The target is a 23S rRNA methyltransferase from Lactobacillales, or possibly one domain of it. The site is a largely hydrophobic patch where a helix lies against β-strands, one of which offers its backbone for hydrogen bonding.

The target sequence is: MKNWLKEGIQPTVVLVDPPRKGLTESFIKASSQTGADRIAYISCNVATMARDIKLYQELGYELQKVQPVDLFPQIHHVECVALLVRAD

The binder is a nanobody, which starts as: QVQLQESGGGLVQPGGSLRLSCAASGFTVRDYLMGWFRQAPGKEREFVAASISSLGLTNYADSVKGRFTISTDNAKNTVYLQMNSLNSGDTAVYYCAAQKGGYDFRNFEPYADYWGQGTQVTVSS

The predicted pose of the binder on its target:
Amino acid sequence: MKNWLKEGIQPTVVLVDPPRKGLTESFIKASSQTGADRIAYISCNVATMARDIKLYQELGYELQKVQPVDLFPQIHHVECVALLVRAD
Amino acid sequence: QVQLQESGGGLVQPGGSLRLSCAASGFTVRDYLMGWFRQAPGKEREFVAASISSLGLTNYADSVKGRFTISTDNAKNTVYLQMNSLNSGDTAVYYCAAQKGGYDFRNFEPYADYWGQGTQVTVSS
Repeated sequence: MKNWLKEGIQPTVVLVDPPRKGLTESFIKASSQTGADRIAYISCNVATMARDIKLYQELGYELQKVQPVDLFPQIHHVECVALLVRAD
Repeated sequence: QVQLQESGGGLVQPGGSLRLSCAASGFTVRDYLMGWFRQAPGKEREFVAASISSLGLTNYADSVKGRFTISTDNAKNTVYLQMNSLNSGDTAVYYCAAQKGGYDFRNFEPYADYWGQGTQVTVSS
């Protein structure tokens, strides 16, 4: 992400699939600074997802839609996909 | 039979606070997209706040950020709107709404399946 900013890359969509501990604040800030129109957040941990989405909202993204996905119903694992859109 | 019942509205001075309640029956609020809307006389109904309690997610209109807080008591099957630092622009009828199924924040109002009757909030000096 930071290398993209140095090279002037401006993606339309940033897809993130963080580990259970979520994203770092520096990654969230850097991904926001790319100017991407949308962030697609794939999560395996509701608590860290909620924390990270709150910071994206503070940085100018709006929560558009959330889709829970039960990929592994036999093992207490709930996945979510959240779509965030840049507020104009 | 699904029902949403708002309460807690009233007359308040500028700078004051109120807490609205939305008691739900016929479904479990924890797993629904729950929200608050408001309509001032002569104006279109506007979004105020929404939450998905099971995911810990909230969203607020810009005009109320930092002043209003949406919350849920799952044991009472009730959604709250804590309104602080009220001003005359907050005068409106406040409605509770629920969206069954998907969690579409952008299209919440047109996809809302259930609406309460509303509770009047009046901010006056």

Residues are numbered sequentially along each chain, not by an antibody scheme. Every structure and outcome here comes from computation, so the verdicts reflect predictions rather than measured affinities.

In the starting nanobody's CDR2, L55 rests against target V46 and C80, L57 meets target A50, I53, L63 and V66, and N59 and the backbone of T58 hydrogen-bond to target Q57. In CDR3, Y103, F105 and R106 run along the target strand bearing Q64 and V66. Each candidate is made from, and compared with, the best design so far, called the parent.

What does L55Y, a leucine-to-tyrosine substitution in CDR2, do to the design? The candidate scores above the start and becomes the parent. Tyrosine keeps leucine's contacts with target V46 and C80 and also reaches V66. Nearby, binder I52 takes over from binder L57 in touching that same valine. The larger, flat ring probably fills the space between helix and strands more completely.

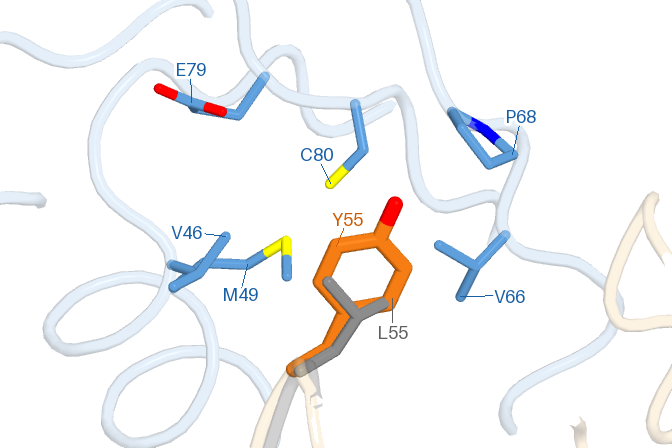
L55Y, with the old side chain in gray, the new one in orange, and target residues including V46, V66 and C80 in blue. Here and below, any dashes link polar atoms that lie close in one sampled model; the discussion ignores those that don't recur across predictions.

How does L57W fare, two positions along CDR2? It is predicted to be severely damaging. The parent's leucine sits among target M49, A50 and I53 on the helix and L63 on the strand. With tryptophan, the nanobody cannot be reliably placed on the target, which suggests that the rigid double ring does not fit this hydrophobic recess.

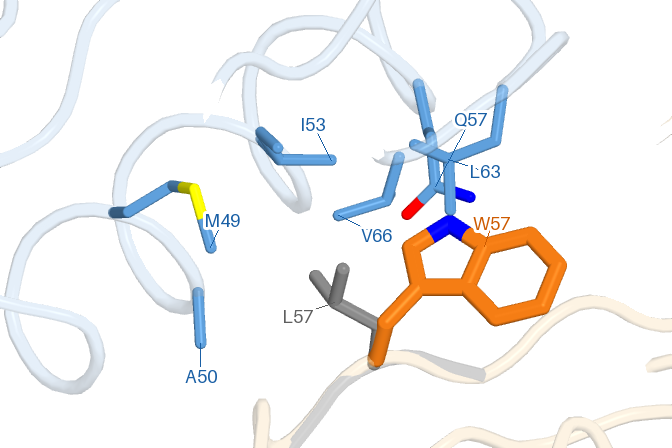
L57W laid onto the parent's pose, near target M49, A50, I53 and L63.

What happens when Y103L puts leucine in CDR3? This candidate scores below the parent. Both residues lie against target V66 and P68, and both share a main-chain hydrogen bond with V66, so the contacts alone do not explain the drop. Aromatic rings often stack well on proline, and leucine may cover P68 less effectively.

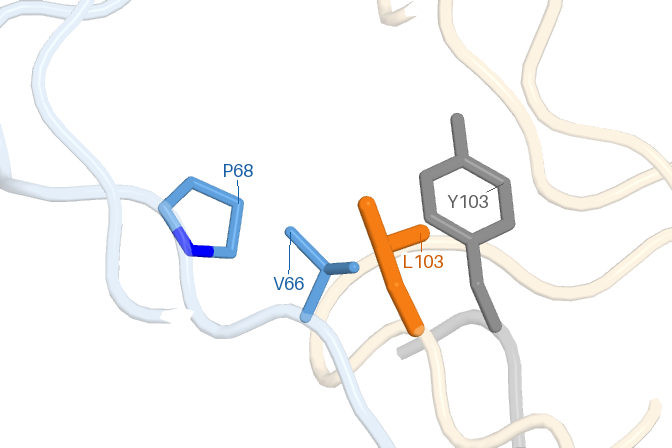
Y103L beside target V66 and P68.

What comes of pairing Y55L in CDR2 with F108L in CDR3? Together they score far below the parent, and no dependable binding arrangement emerges. Y55L removes the ring that spans target V46, V66 and C80, while binder F108 has no consistent contact with the target. Since the starting design forms a modelled interface with L55, the reversion seems unlikely to be the whole story. F108 may help hold CDR3 in shape.

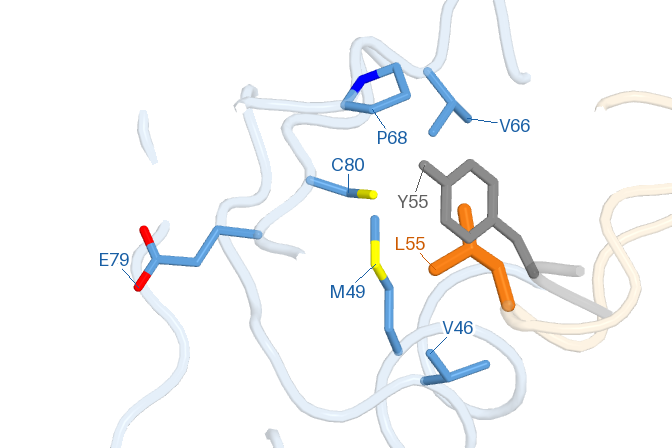
Y55L among target V46, M49, V66 and C80.

How does the design respond to F105Y, which adds a hydroxyl to a CDR3 ring? The substitution is predicted to be highly damaging. Binder F105 nestles against target L63 and Q64 and bonds to Q64 backbone to backbone, but the tyrosine version yields no trustworthy model of the complex. The hydroxyl may lack room, or may be buried without a hydrogen-bonding partner.

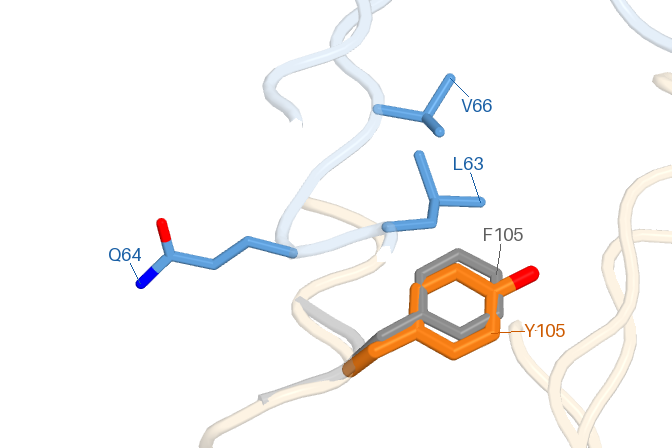
F105Y next to target L63, Q64 and V66.

What about an acidic residue in CDR2, through Y55D? The candidate scores far below the parent, and its position on the target is uncertain. Aspartate is too short to reproduce tyrosine's reach across target V46, V66 and C80. A carboxylate is also costly to strip of water, and these nonpolar neighbours would probably offer little in return.

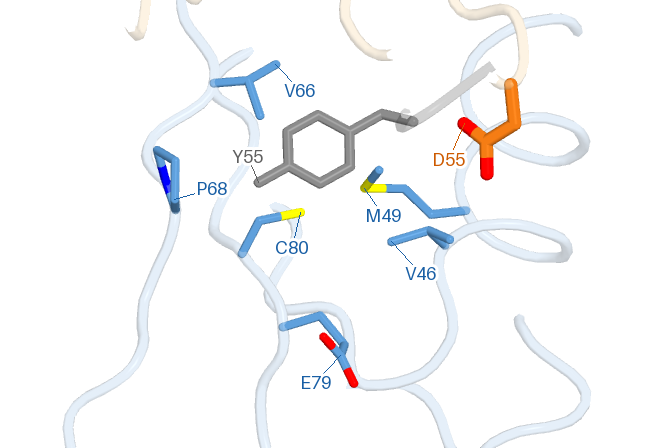
Y55D overlaid on the parent's pose, with target V46, V66, E79 and C80.

Where does L57T, a smaller and more polar choice in CDR2, leave the design? It scores far below the parent. Of leucine's partners, target M49, A50, I53 and L63, threonine keeps only L63. Binder R106 also loses its main-chain hydrogen bond with target Q64, while binder N59 gains a bond to the backbone of target L63. That new bond apparently cannot make up for the lost helix packing and strand pairing.

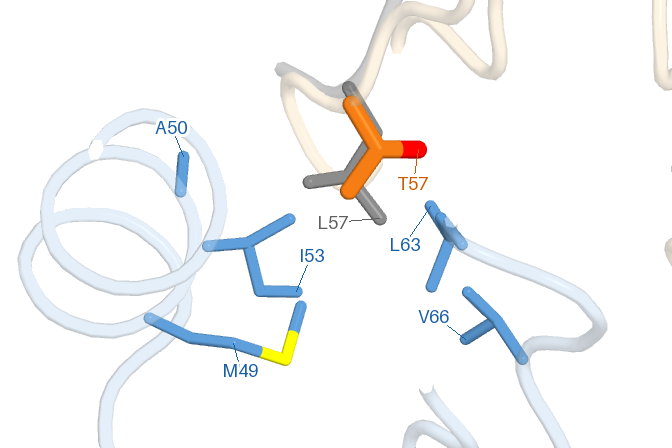
L57T with target M49, A50, I53 and L63.

What if Y55N and Y103E replace a tyrosine in each of the two loops? The combination is predicted to be very damaging, and it leaves no credible docked arrangement. Asparagine replaces the ring against target V46, V66 and C80, and glutamate replaces the ring over V66 and P68. Both put strongly polar groups where the target is nonpolar, a plausible cause, though their separate effects are unknown.

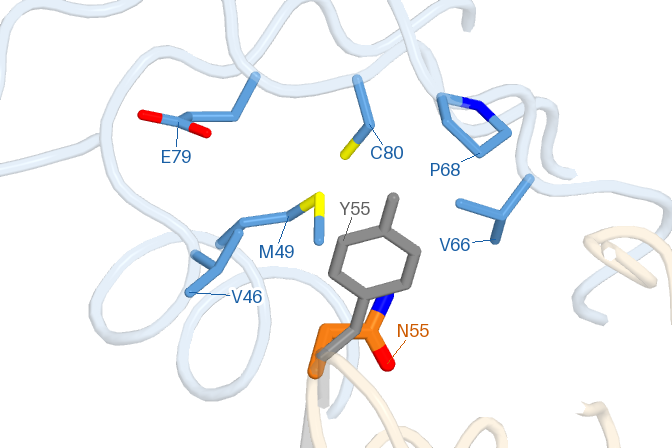
Y55N placed on the parent's pose, near target V46, M49, V66 and C80.

How does a compact hydrophobic residue perform in CDR2, as in Y55V? This one scores far below the parent, with no reliable placement on the target. Valine matches the nonpolar character of target V46, V66 and C80, but it is short and branches close to the backbone. The position seems to need reach as well as hydrophobicity.

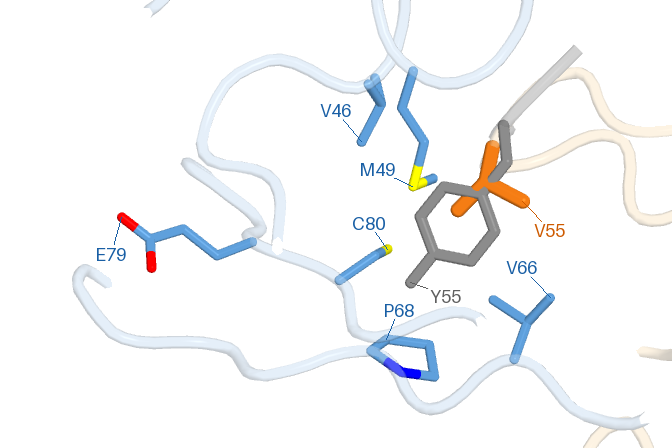
Y55V amid target V46, V66, P68 and C80.

What is the effect of D104L, which removes a charge from CDR3? It is predicted to be damaging. Aspartate only grazes target Q64 and K65, whereas leucine settles against K65, so an added contact need not improve a design. The aspartate may supply a useful attraction to the positive lysine, or may simply suit an exposed position better.

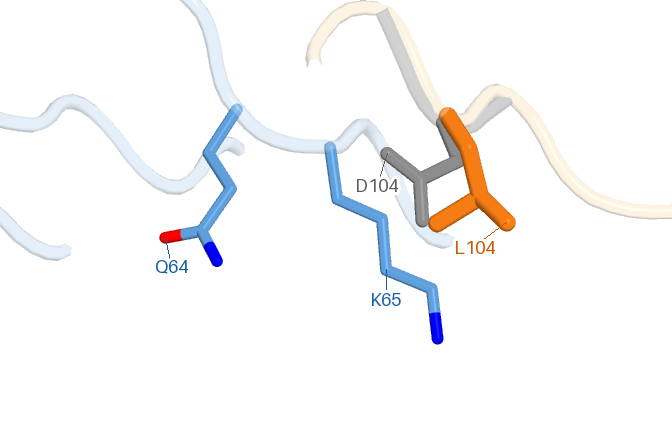
D104L alongside target Q64 and K65.

How does N59T, an exchange of polar residues in CDR2, turn out? It is predicted to be advantageous, and the candidate becomes the parent. Although binder N59 hydrogen-bonds to target Q57 in the starting design, it only brushes that residue once Y55 is present, and threonine does likewise. The contacts offer no explanation for the gain. Threonine's preference for an extended backbone might steady this stretch of the nanobody.

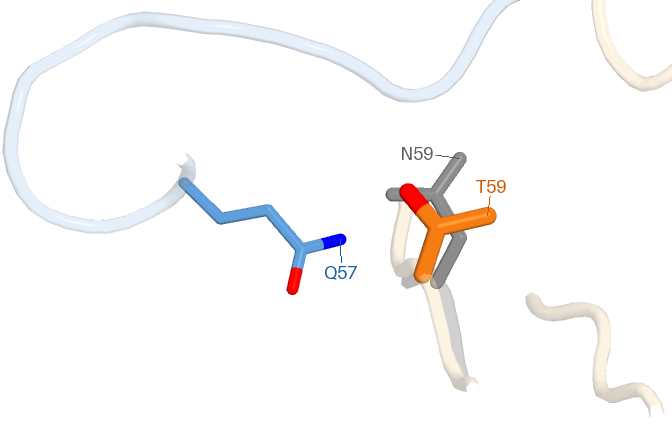
N59T near target Q57.

What follows from combining S54A in CDR2 with Y111L in CDR3? The pair scores above the parent, and both substitutions are carried forward. Binder residue 54 makes only glancing contact with target V46 before and after, and residue 111 has no lasting target contact in either form. The benefit may lie in how the loops are supported, but it cannot be assigned to either substitution alone.

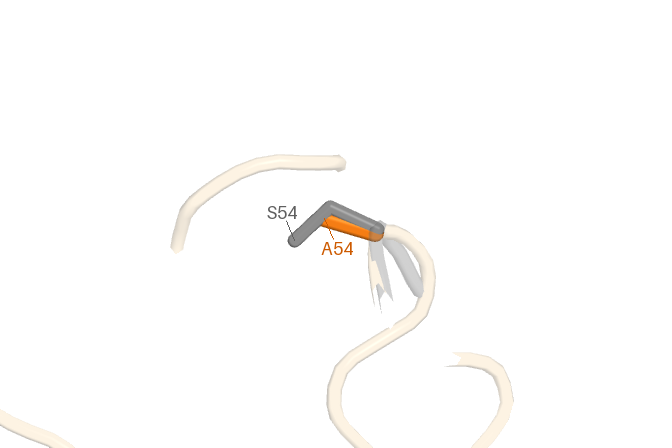
S54A, with no target residue close enough to be drawn.

What happens when Y55F takes the hydroxyl off the CDR2 ring? The candidate scores below the new parent. In this parent, tyrosine touches target V46, M49, V66 and C80; phenylalanine keeps them all and adds P68. Lost contacts therefore do not account for the result. The hydroxyl may help orient the ring or interact with water, although no hydrogen bond from it to the target is evident.

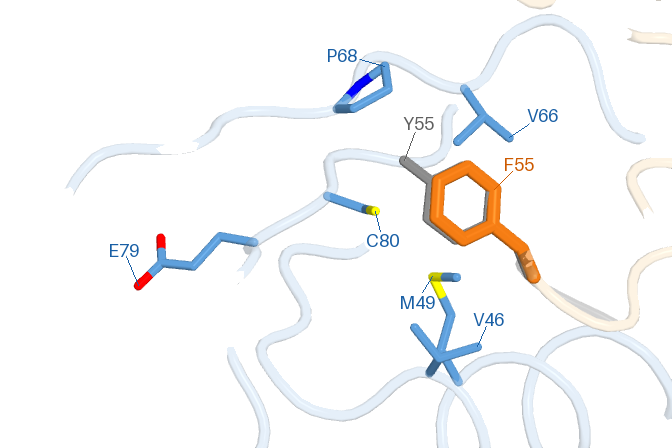
Y55F surrounded by target V46, M49, V66, P68 and C80.

How do Y103I and F105Y behave together in CDR3? They are predicted to be severely damaging. The parent's rings cover target V66 and P68 and target L63 and Q64, respectively, whereas the candidate has no convincing bound model. F105Y has a similar effect alone in an earlier parent and may be sufficient here, which leaves the contribution of Y103I unclear.

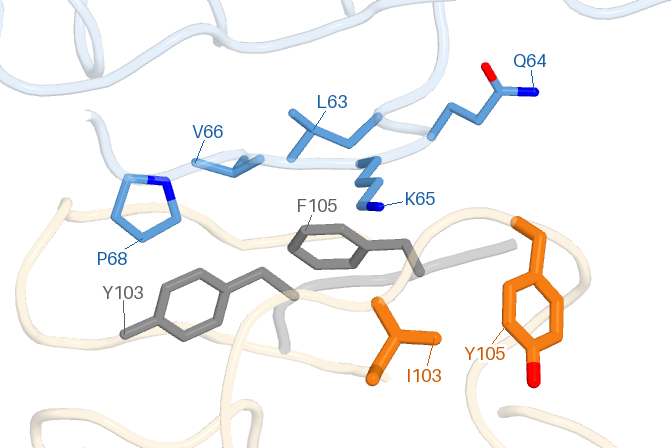
Y103I and F105Y laid onto the parent's pose, along target L63, Q64, V66 and P68.

And if both positions stay aromatic, with Y103F and F105W? This candidate scores far below the parent, and how it would sit on the target is unresolved. Phenylalanine retains a ring that could cover target V66 and P68, while tryptophan needs more room beside L63 and Q64. Crowding at binder position 105 is a reasonable guess, but neither substitution is tested alone.

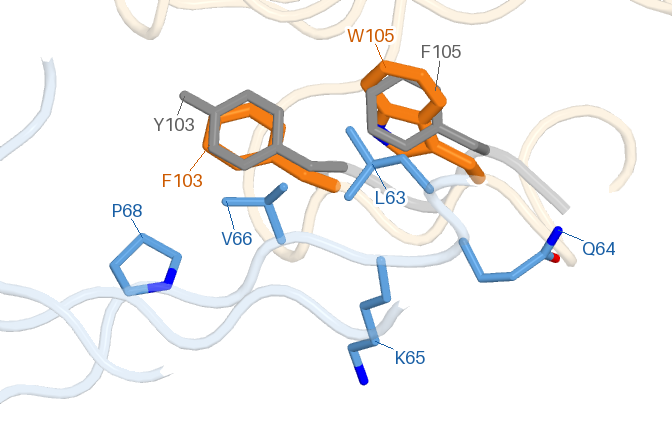
Y103F and F105W with target L63, Q64, K65, V66 and P68.

What does F105T, placing a small polar side chain in CDR3, bring about? It is predicted to be strongly damaging. Threonine preserves the main-chain bond with target Q64 and adds hydrogen bonds to the backbone of L63 and Q64, but gives up the ring's packing against both. Such bonds largely replace ones made with water, so they probably repay little of the lost hydrophobic burial.

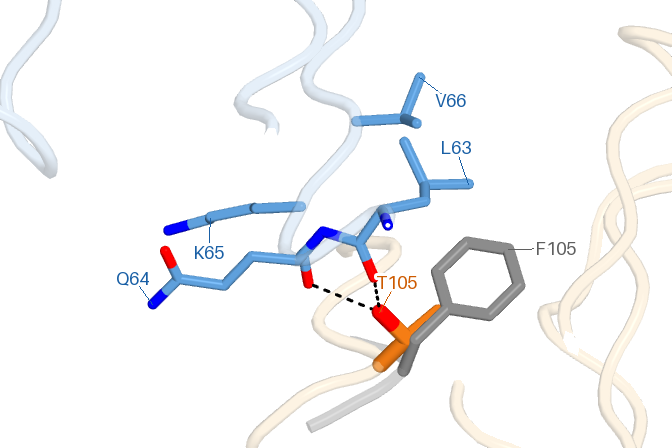
F105T beside target L63, Q64, K65 and V66.

How does L57F in CDR2 fare alongside Y103I in CDR3? The two score far below the parent and give no well-defined complex. A rigid ring replaces the leucine fitted among target M49, A50, I53 and L63, and a branched chain replaces the ring on V66 and P68. The earlier L57W and Y103L results suggest that either change could contribute.

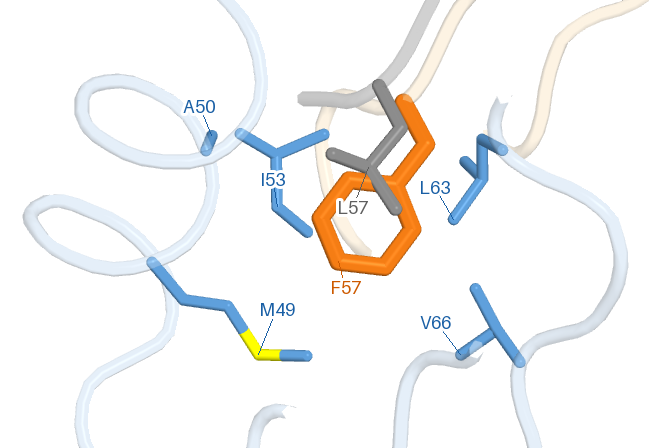
L57F among target M49, A50, I53 and L63.

What difference does G56A make by adding a methyl group to CDR2? It is predicted to be tolerated, scoring about level with the parent, and is not carried forward. Glycine lightly touches target A50, and alanine skims both V46 and A50. There seems to be room for the methyl, but little for it to bury.

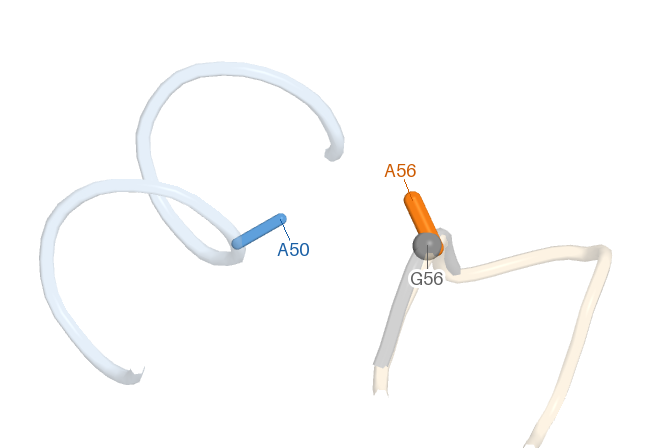
G56A next to target A50.

How does F105M, with a flexible hydrophobic chain in CDR3, compare? It scores below the parent. Methionine retains the packing against target L63 and Q64 and the main-chain bond with Q64, so the contacts do not distinguish the two. It may fit this space as the polar or larger replacements cannot, while lacking phenylalanine's broad, rigid face.

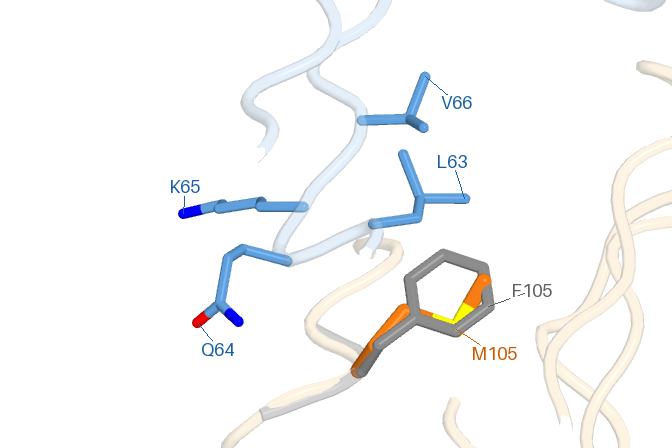
F105M near target L63, Q64, K65 and V66.

The best design overall carries S54A, L55Y, N59T and Y111L. It scores far above the start, and its interface is predicted with confidence.

Its sequence is: QVQLQESGGGLVQPGGSLRLSCAASGFTVRDYLMGWFRQAPGKEREFVAASISAYGLTTYADSVKGRFTISTDNAKNTVYLQMNSLNSGDTAVYYCAAQKGGYDFRNFEPLADYWGQGTQVTVSS

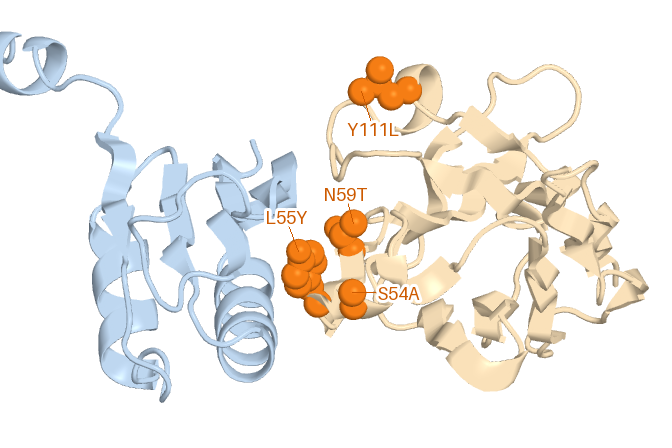
The whole final complex, with the target in pale blue, the binder in pale orange, and the side chains of S54A, L55Y, N59T and Y111L as orange spheres.

For this target, the predictions favor closely fitted hydrophobic side chains beside a run of backbone hydrogen bonds. In CDR2, binder position 55 does best with tyrosine, spanning target V46, M49, V66 and C80. Phenylalanine and leucine fall short there, and valine and aspartate fall much further. Position 57 favors leucine against target M49, A50, I53 and L63, with both tryptophan and threonine heavily penalized. Binder I52 adds packing on target V66, and the backbone of binder T58 bonds to target Q57.

In CDR3, the predictions favor tyrosine at 103 over target V66 and P68, and phenylalanine at 105 against target L63 and Q64, with the backbones of binder Y103, F105 and R106 paired to that strand. Away from this core, they prefer aspartate to leucine at binder position 104, threonine at 59, and A54 together with L111. They argue against enlarging the residues at 57 or 105, putting short or charged side chains into the hydrophobic patch, and trading snug packing for extra hydrogen bonds.